Side-chain replacements in a minibinder against a cyclic AMP receptor protein

The starting design was an 84-residue minibinder of strands and helices, set against a cyclic AMP receptor protein from Fundidesulfovibrio. Nothing here rests on measured binding: all structures and effects were predicted.

Target sequence: MSGFEGISLFADLDPGEIEAVRPLFTRREVPAATRIIAEGETGSEMFVLVAGSVRVVKSMVLPGIAPEALAGKEPSKVLAHLTGDDAPFFGEMGLVSDAPRSATVETQEPCIFLVTDRERLFKLVRARPETGCKLLAALCGRLAHMVRTSNAEVVKLTTALAILLAGRS

Starting binder: GPEVILIIFYGVLPNDAIEKVRKKYKKYKYAVVVEFPEDYYPEGEADVWIFAAKNKKLAEGVYKRALKYLKGFKNEKVYIVKIN

Modelled complex:
Amino acid sequence: MSGFEGISLFADLDPGEIEAVRPLFTRREVPAATRIIAEGETGSEMFVLVAGSVRVVKSMVLPGIAPEALAGKEPSKVLAHLTGDDAPFFGEMGLVSDAPRSATVETQEPCIFLVTDRERLFKLVRARPETGCKLLAALCGRLAHMVRTSNAEVVKLTTALAILLAGRS
Amino acid sequence: GPEVILIIFYGVLPNDAIEKVRKKYKKYKYAVVVEFPEDYYPEGEADVWIFAAKNKKLAEGVYKRALKYLKGFKNEKVYIVKIN
């Protein structure tokens, strides 16, 4: 029954709680170079990476300040590189809203994921509120980190514009 | 065209970015380069800003502003290179 105890989403769960969440997840093996989440598409699945590595990338569009494409690929910003050593989770935006996926997740090597969805997770949350609270707190922590990272990029790009434009007075 | 333009590269080797700007923007003689390395990039890769300027005086102005406005950012590198 190992494998769930090292997952960051479950860090605050006791063994009985881990057994309660285990049935929510199915194992999925995915080859390298696969987009498991595509920005702009709809989806309600959340993923836990238990082996392999992924990159989280976002398309970049800036009027007059355009990222250059390399080797026929669309311009994108890598937001994170995640490995199974930390058992990170992602896709959580689909659990809390119907909005399209906010970023693309690409496998960098063969990966093993544990996959659940909004319906399954919230069914558990309603049935086991104390366990659900711990899971939702972990999700909120992840979302707060993503907001801070996004804000930092906005400041960085605003700084680039200030450097460019301040000399035009 | 504009006296200074900005080209942004994500997750590249800085020399590759500089070379691409040199080949594409031949009217621009100097560039101020800002590198933002990230732990999740392979060694040597970074996000790269290239401010391509038509002459050295313009590049020096951009360089001074970059040093001023990037004070509080960590581990970035800022430098001028001749590109054309």
């Amino acid at each position: 029954m190992s494998g769930f105890e090292g997952i960051s989403l479950f860090a605050d769960l006791d063994p009985g709680e881990i057994e309660a969440v285990r049935p929510l997840f199915t194992r999925r093996e995915v080859p390298a170079a696969t987009r498991i989440i595509a920005e702009g598409e709809t989806g309600s699945e959340m993923f836990v990476l238990v082996a392999g590595s992924v990159r989280v990338v976002k398309s970049m569009v800036l009027p007059g300040i355009a990222p250059e494409a390399l080797a026929g690929k669309e311009p994108s910003k890598v937001l994170a590189h995640l490995t199974g050593d930390d058992a990170p989770f992602f896709g959580e935006m689909g659990l809390v809203s119907d909005a399209p996926r906010s970023a693309t997740v690409e496998t960098q090597e063969p990966c093993i994921f544990l996959v659940t969805d909004r319906e399954r997770l919230f069914k558990l949350v309603r049935a086991r509120p104390e366990t659900g609270c711990k899971l939702l707190a972990a999700l909120c922590g992840r979302l707060a980190h993503m907001v801070r990272t996004s804000n930092a990029e906005v400041v960085k790009l605003t700084t680039a514009l200030a450097i460019l434009l301040a000399g035009r007075s | 065209g504009p006296e200074v333009i900005l080209i942004i590269f994500y997750g590249v080797l800085p020399n590759d970015a500089i070379e691409k700007v040199r080949k594409k923007y031949k009217k621009y003689k100097y560039a101020v380069v800002v590198e933002f390395p990230e732990d999740y990039y392979p060694e040597g890769e970074a996000d790269v800003w290239i401010f391509a300027a038509k002459n050295k005086k313009l590049a020096e102005g951009v360089y001074k502003r970059a040093l001023k406005y990037l004070k509080g950012f960590k581990n970035e590198k800022v430098y001028i290179v001749k590109i054309n």

The binder met three parts of the target. Its Val4, Leu6, Trp49, Phe51 and second helix lay against a target helix containing Lys156, Ala160, Ile163 and Leu164. Its first strand and first helix met the target loop around Glu68 and Leu70. Its Tyr10, Tyr40 and Tyr41 reached the target strand running from Ser76 to His81. Each variant was compared with the parent sequence, the best design up to that point, and was carried forward only if it improved on it.

With I8K and F51V, the binder ended up with far weaker predicted binding. Ile8 had shared a backbone hydrogen bond with target Glu68, and Phe51 had rested against target Ile163 and Leu164. The variant could not be placed reliably on the target. A new charge near nonpolar residues and a lost aromatic ring were both plausible causes.

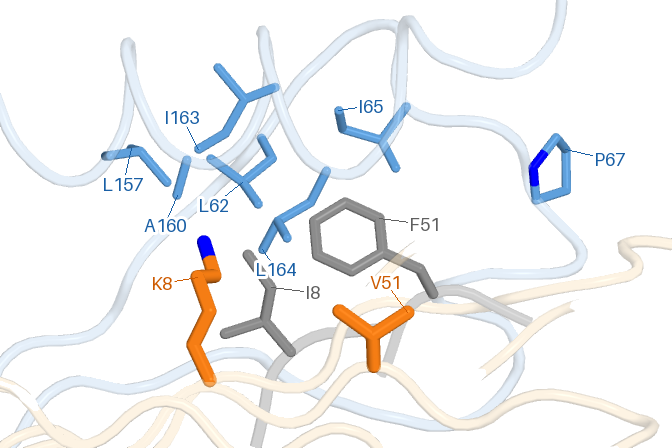
I8K and F51V near target Ile65, Leu157, Ile163 and Leu164, with old side chains gray, new ones orange and target residues blue. Each close-up shows one of several predicted models, with close polar atoms joined by dashes; only those that persist from model to model count as bonds in the text.

For the variant with E3D and F9E, predicted affinity was similar to that of the parent sequence. Position 3 made no lasting contact with either acid, and Glu9 gave up the contact of Phe9 with target Glu68. Binder Lys24 and Tyr41 gained hydrogen bonds to the target backbone while Val4 lost one. The ring at position 9 seemed dispensable.

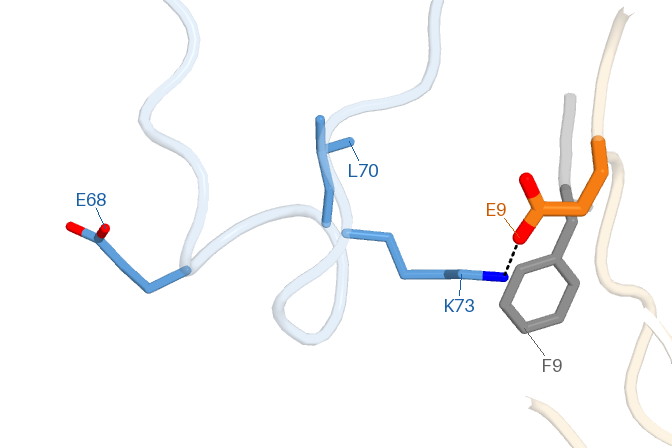
F9E beside target Glu68, Leu70 and Lys73.

V4F and Y10T together yielded a much looser binder in the model. Val4 had touched target Leu164, and Tyr10 had spread across target Met60, Pro67, Ser76 and Lys77. No dependable binding arrangement emerged. Threonine was probably too short to cover that patch, but crowding by Phe4 could also have contributed.

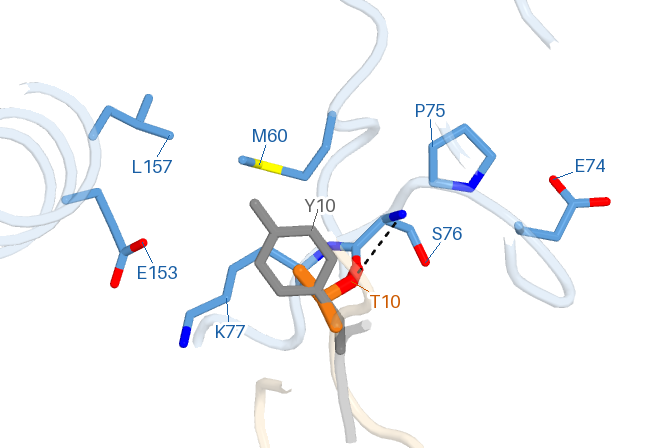
Y10T among target Met60, Pro75, Ser76 and Lys77.

The F73Y variant was expected to bind about as strongly as the parent sequence. Phe73, in a binder loop, had leaned on target Lys156 and Thr159, whereas tyrosine only grazed them and Val155. The added hydroxyl found no hydrogen-bond partner on the target, and the lighter contact had no evident cost.

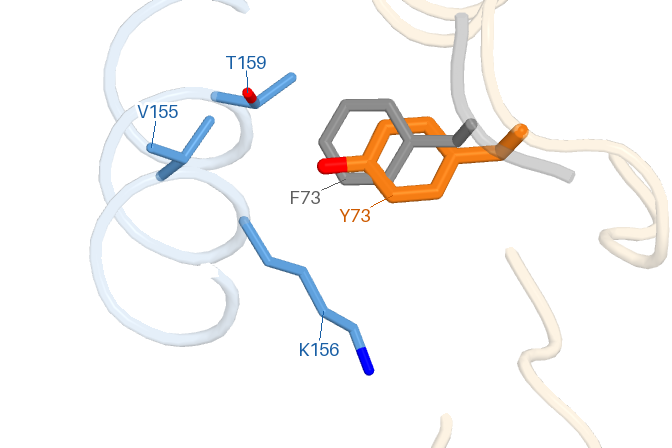
F73Y beside target Val155, Lys156 and Thr159.

The predicted effect of L6Q with R65M was much weaker binding. Leu6 had nestled among target Ile65, Ala160 and Leu164, while Arg65 had touched target Ala166 and hydrogen-bonded to the backbone of Ile163. The variant's placement was uncertain. Glutamine brought a polar amide to a greasy patch, and methionine could not supply arginine's hydrogen bond, so either might have mattered.

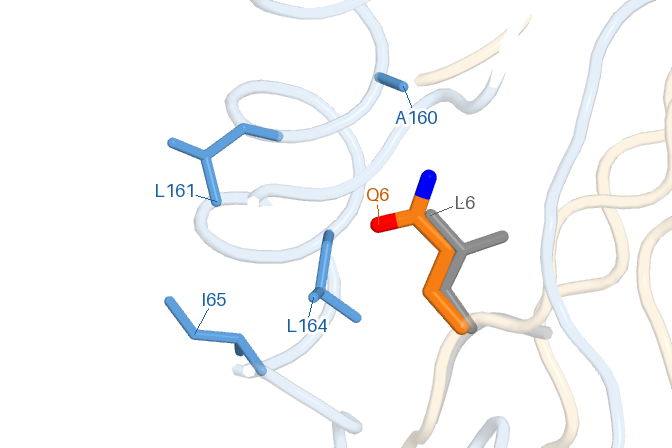
L6Q near target Ile65, Ala160, Leu161 and Leu164.

With F9L and K20A, predicted binding held steady. Leu9 no longer reached target Glu68, and Ala20 lost both the lysine's contact with target Leu70 and its hydrogen bond to the backbone of Ala69. Neither original side chain appeared to contribute much at this loop.

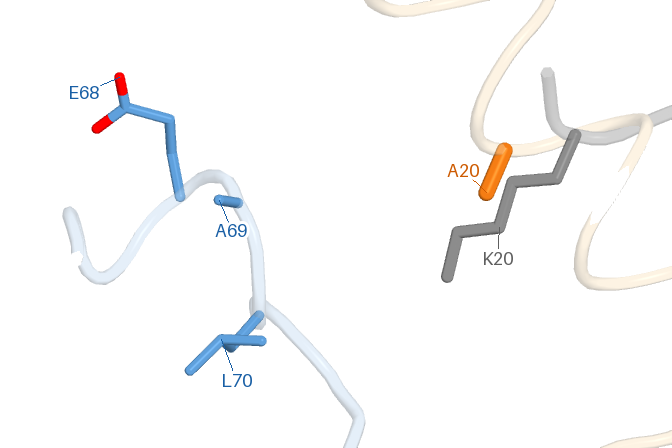
K20A beside target Glu68, Ala69 and Leu70.

As for V12M, the binder was predicted to bind about as well as before. Val12, on the first strand, had touched target Leu70, but the longer, more flexible methionine settled on no target residue. That small hydrophobic contact was apparently expendable.

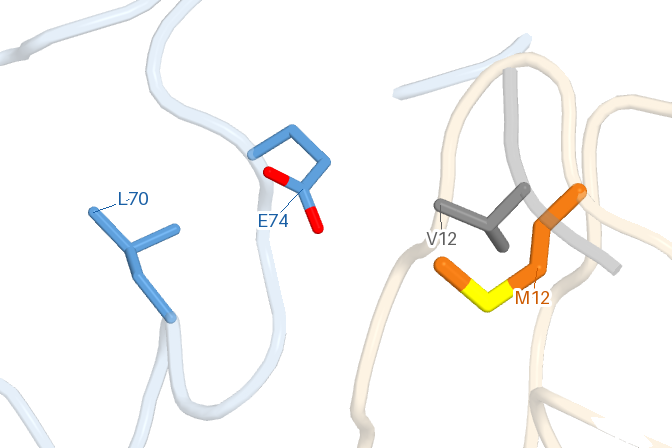
V12M near target Leu70 and Glu74.

For the variant with V4D and W49F, computed affinity was lower. Asp4 lost valine's contact with target Leu164 and its backbone hydrogen bond to Arg168. Phe49 kept tryptophan's contacts with target Lys156 and Ala160 and added Leu157. The whole binder shifted, pulling its Leu6 off target Ala160 and Leu164 and bringing its Ile5 and Ile7 onto Leu164. Either the new charge or the smaller ring could have unsettled the fit.

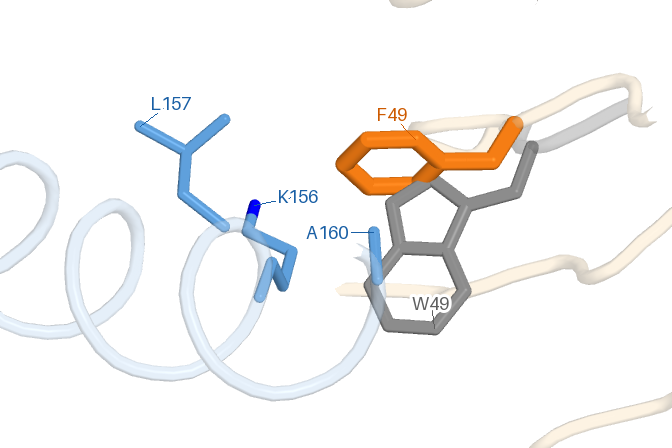
W49F near target Lys156, Leu157 and Ala160, with the old binder laid onto the new pose.

I8L and F51Y yielded a binder modelled as equivalent to the parent sequence. Leu8 lacked the earlier backbone hydrogen bond to target Glu68 and just brushed Leu157. Tyr51 preserved the ring's contacts with target Ile163 and Leu164 and added a hydrogen bond to the backbone of Ala160. Keeping an aliphatic side chain at 8 and a six-membered ring at 51 probably explained the tolerance.

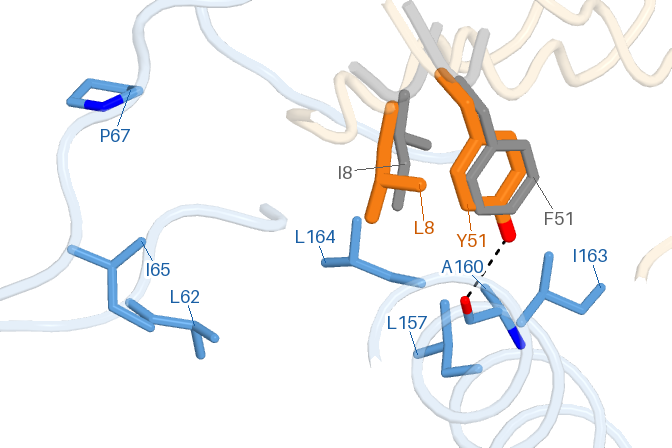
F51Y and I8L near target Leu157, Ala160, Ile163 and Leu164.

On its own, I8K was predicted to bind more weakly than the parent sequence, and the complex could not be modelled with confidence. Ile8's hydrogen bond to target Glu68 had been dispensable in the leucine variant, so the likelier problem was a charge beside nonpolar target residues such as Ile65 and Leu157. The drop was smaller than with F51V included, suggesting that valine had added its own cost.

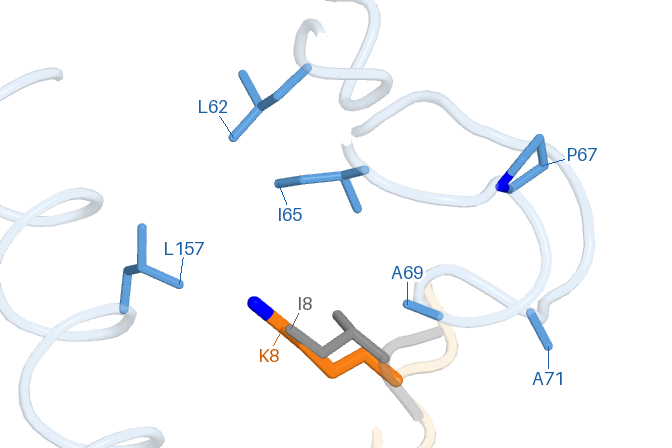
I8K among target Leu62, Ile65, Pro67 and Leu157.

The expected effect of L6Y with F36L was neither stronger nor weaker binding. Tyr6 kept leucine's contacts with target Ala160 and Leu164 but not Ile65, and Leu36 only skimmed target Lys156, where phenylalanine had rested. That lysine exchanged its salt bridge with binder Asp47 for one with Glu38, which also came near the like charge of target Glu153. Position 6 evidently had room for a ring.

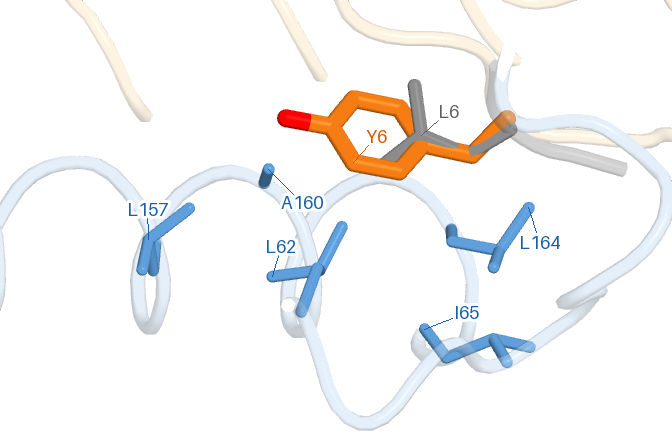
L6Y near target Ile65, Ala160 and Leu164.

With I5L and L6E, predicted binding deteriorated. Position 5 went from grazing target Leu164 to touching Glu68, while Glu6 retained Leu164 but lost target Ile65 and Ala160. Leucine and tyrosine had both suited position 6, so a carboxylate on this nonpolar surface was the likelier culprit, although it was not tested alone.

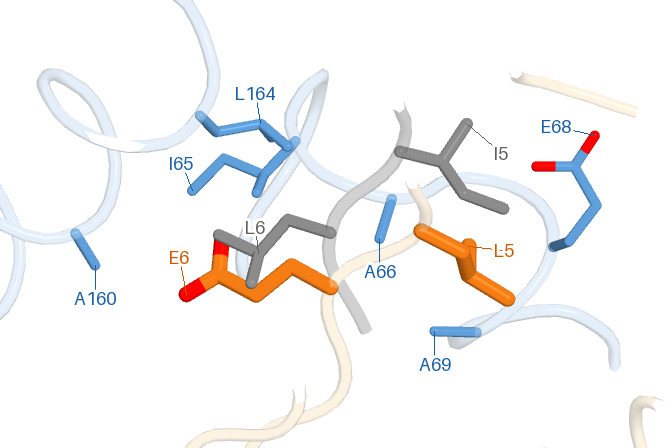
L6E and I5L near target Ile65, Glu68, Ala160 and Leu164.

As for Y25W, the binder ended up with much the same computed affinity. Both rings at this loop position made only glancing contact with target Glu68, so the larger one apparently found no extra surface to cover.

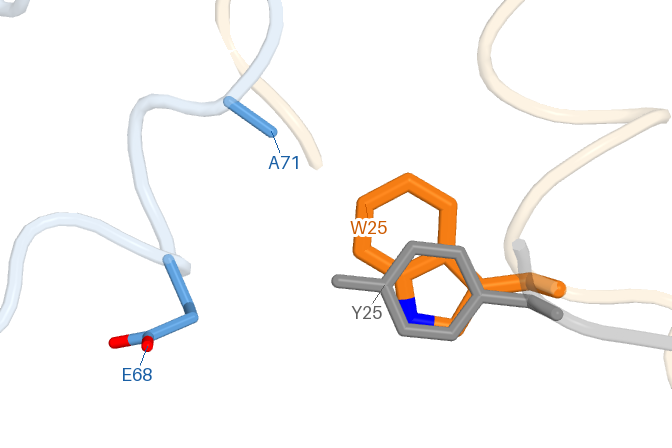
Y25W near target Glu68 and Ala71.

For variant I7A, predicted affinity was similar to that of the parent sequence. Ile7 had lain against target Glu68, whereas alanine merely brushed Ala69, and binder Tyr40 also lost touch with target Val78. Bulk at position 7 seemed unnecessary, in keeping with the other tolerant positions facing this loop.

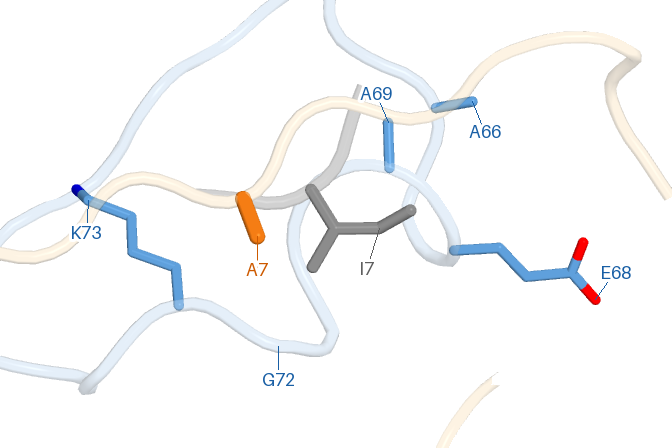
I7A beside target Ala66, Glu68 and Ala69.

F51H yielded a looser binder in the prediction. Phe51 had covered target Ile163 and Leu164, and with histidine no trustworthy arrangement was found. Since tyrosine had been accepted, the smaller, more polar imidazole probably offered too little hydrophobic surface for these two aliphatic residues.

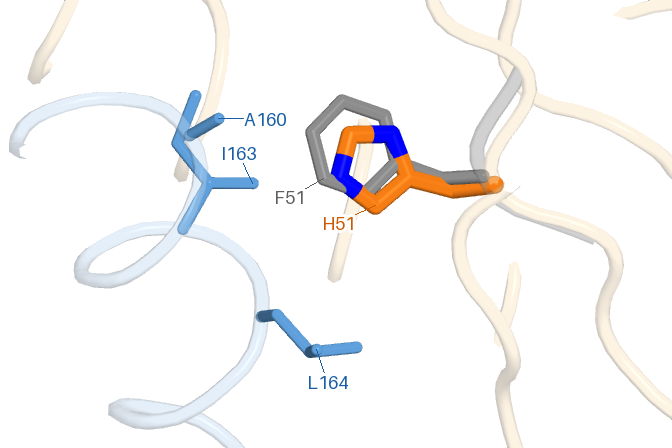
F51H facing target Ala160, Ile163 and Leu164.

The Y40H variant was predicted to bind more strongly than the parent sequence. Tyr40, in a binder loop, had lain along target Val78, Leu79, Ala80 and His81. Histidine kept the first three contacts and added hydrogen bonds to the backbone of Val78 and Leu79, although binder Tyr41 slipped off Val78. A compact ring with nitrogen atoms seemed well suited to the strand's available backbone groups. This variant became the parent sequence.

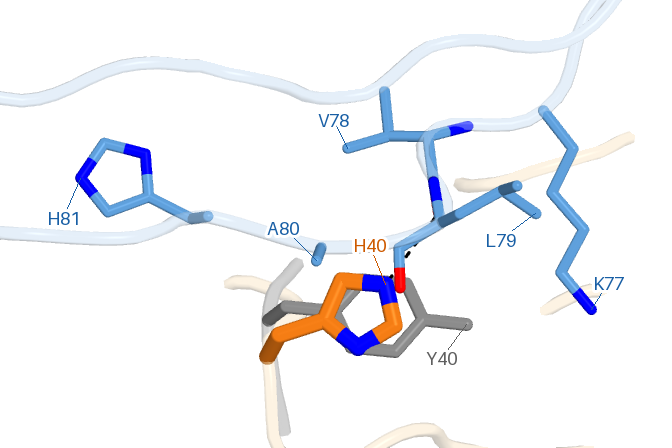
Y40H along the target strand from Lys77 to His81.

The predicted effect of Y10W and K20Y, added to Y40H, was stronger binding. In the new parent sequence, Tyr10 had touched target Met60, Leu62, Ser76 and Lys77, whereas tryptophan lay on Met60, Pro75 and Lys77. Lys20 had by then only brushed the target loop, but Tyr20 rested on Glu68 and Leu70 and hydrogen-bonded to Glu68 and the backbone of Ala69. Binder Tyr41 also regained target Val78 and bonded to Lys77. Broad rings plausibly suited both sites, though their shares could not be separated. Both replacements were carried forward.

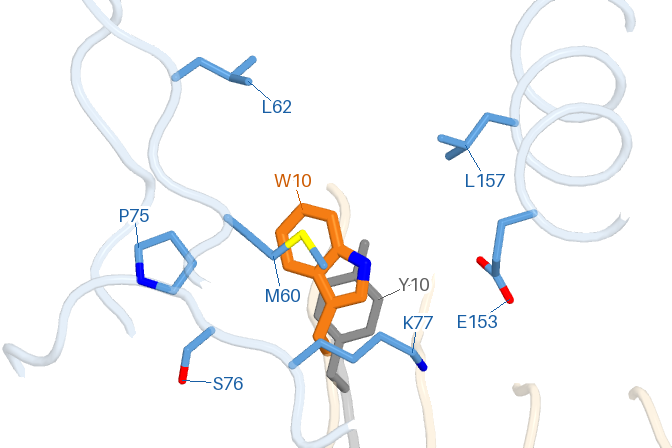
Y10W among target Met60, Leu62, Pro75 and Lys77.

With A66V and L70F in the binder's second helix, predicted binding deteriorated. Val66 met target Ile163 more fully than alanine had, but Phe70 kept only target Thr159, losing leucine's contact with Ile163. Binder Tyr69 moved from target Ala162 and Ala166 to Thr159, and the salt bridge from binder Asp47 to target Lys156 disappeared. The combined bulk may have disturbed the fit between the helices, and the parent sequence was retained.

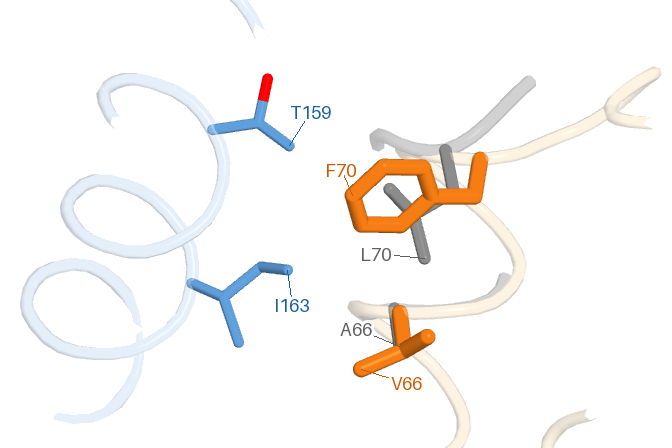
L70F and A66V against target Thr159 and Ile163.

The best design overall carried Y10W, K20Y and Y40H. It was predicted to bind far better than the starting design, with a confidently modelled interface.

Final binder: GPEVILIIFWGVLPNDAIEYVRKKYKKYKYAVVVEFPEDHYPEGEADVWIFAAKNKKLAEGVYKRALKYLKGFKNEKVYIVKIN

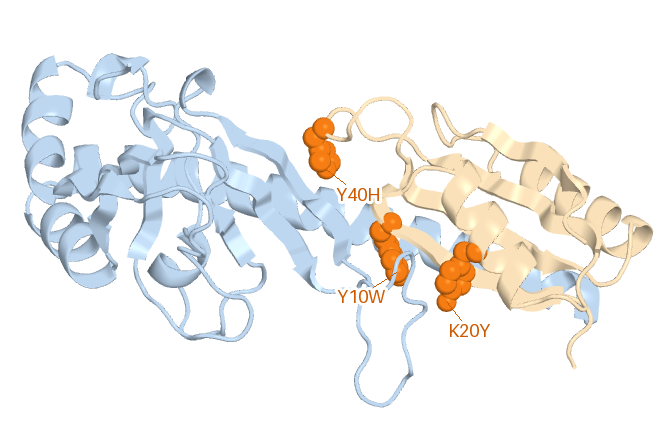
The final complex, with the target pale blue, the binder pale orange and the side chains differing from the start as orange spheres.

Taken together, the predictions favored hydrophobic cover for the target helix around Ala160, Ile163 and Leu164: leucine or tyrosine at binder position 6, isoleucine or leucine at 8, and phenylalanine or tyrosine at 51. Val4, Trp49, Arg65, Ala66 and Leu70 were best retained, although each was replaced only as part of a pair. Binder Asp47 supplied salt bridges to target Lys77 and Lys156.

The predicted gains came where rings matched the target's strand and loop: histidine at 40 to hydrogen-bond with the backbone of Val78 and Leu79, and the combination of tryptophan at 10, against Met60, Pro75 and Lys77, with tyrosine at 20, against Glu68 and Leu70. Binder positions 3, 7, 9, 12, 25, 36 and 73 accepted the replacements tried without benefit. The predictions argued against lysine at 8 and histidine at 51 and, less directly, against glutamine or glutamate at 6, small side chains at 10 or 51, and added bulk at 66 and 70 together.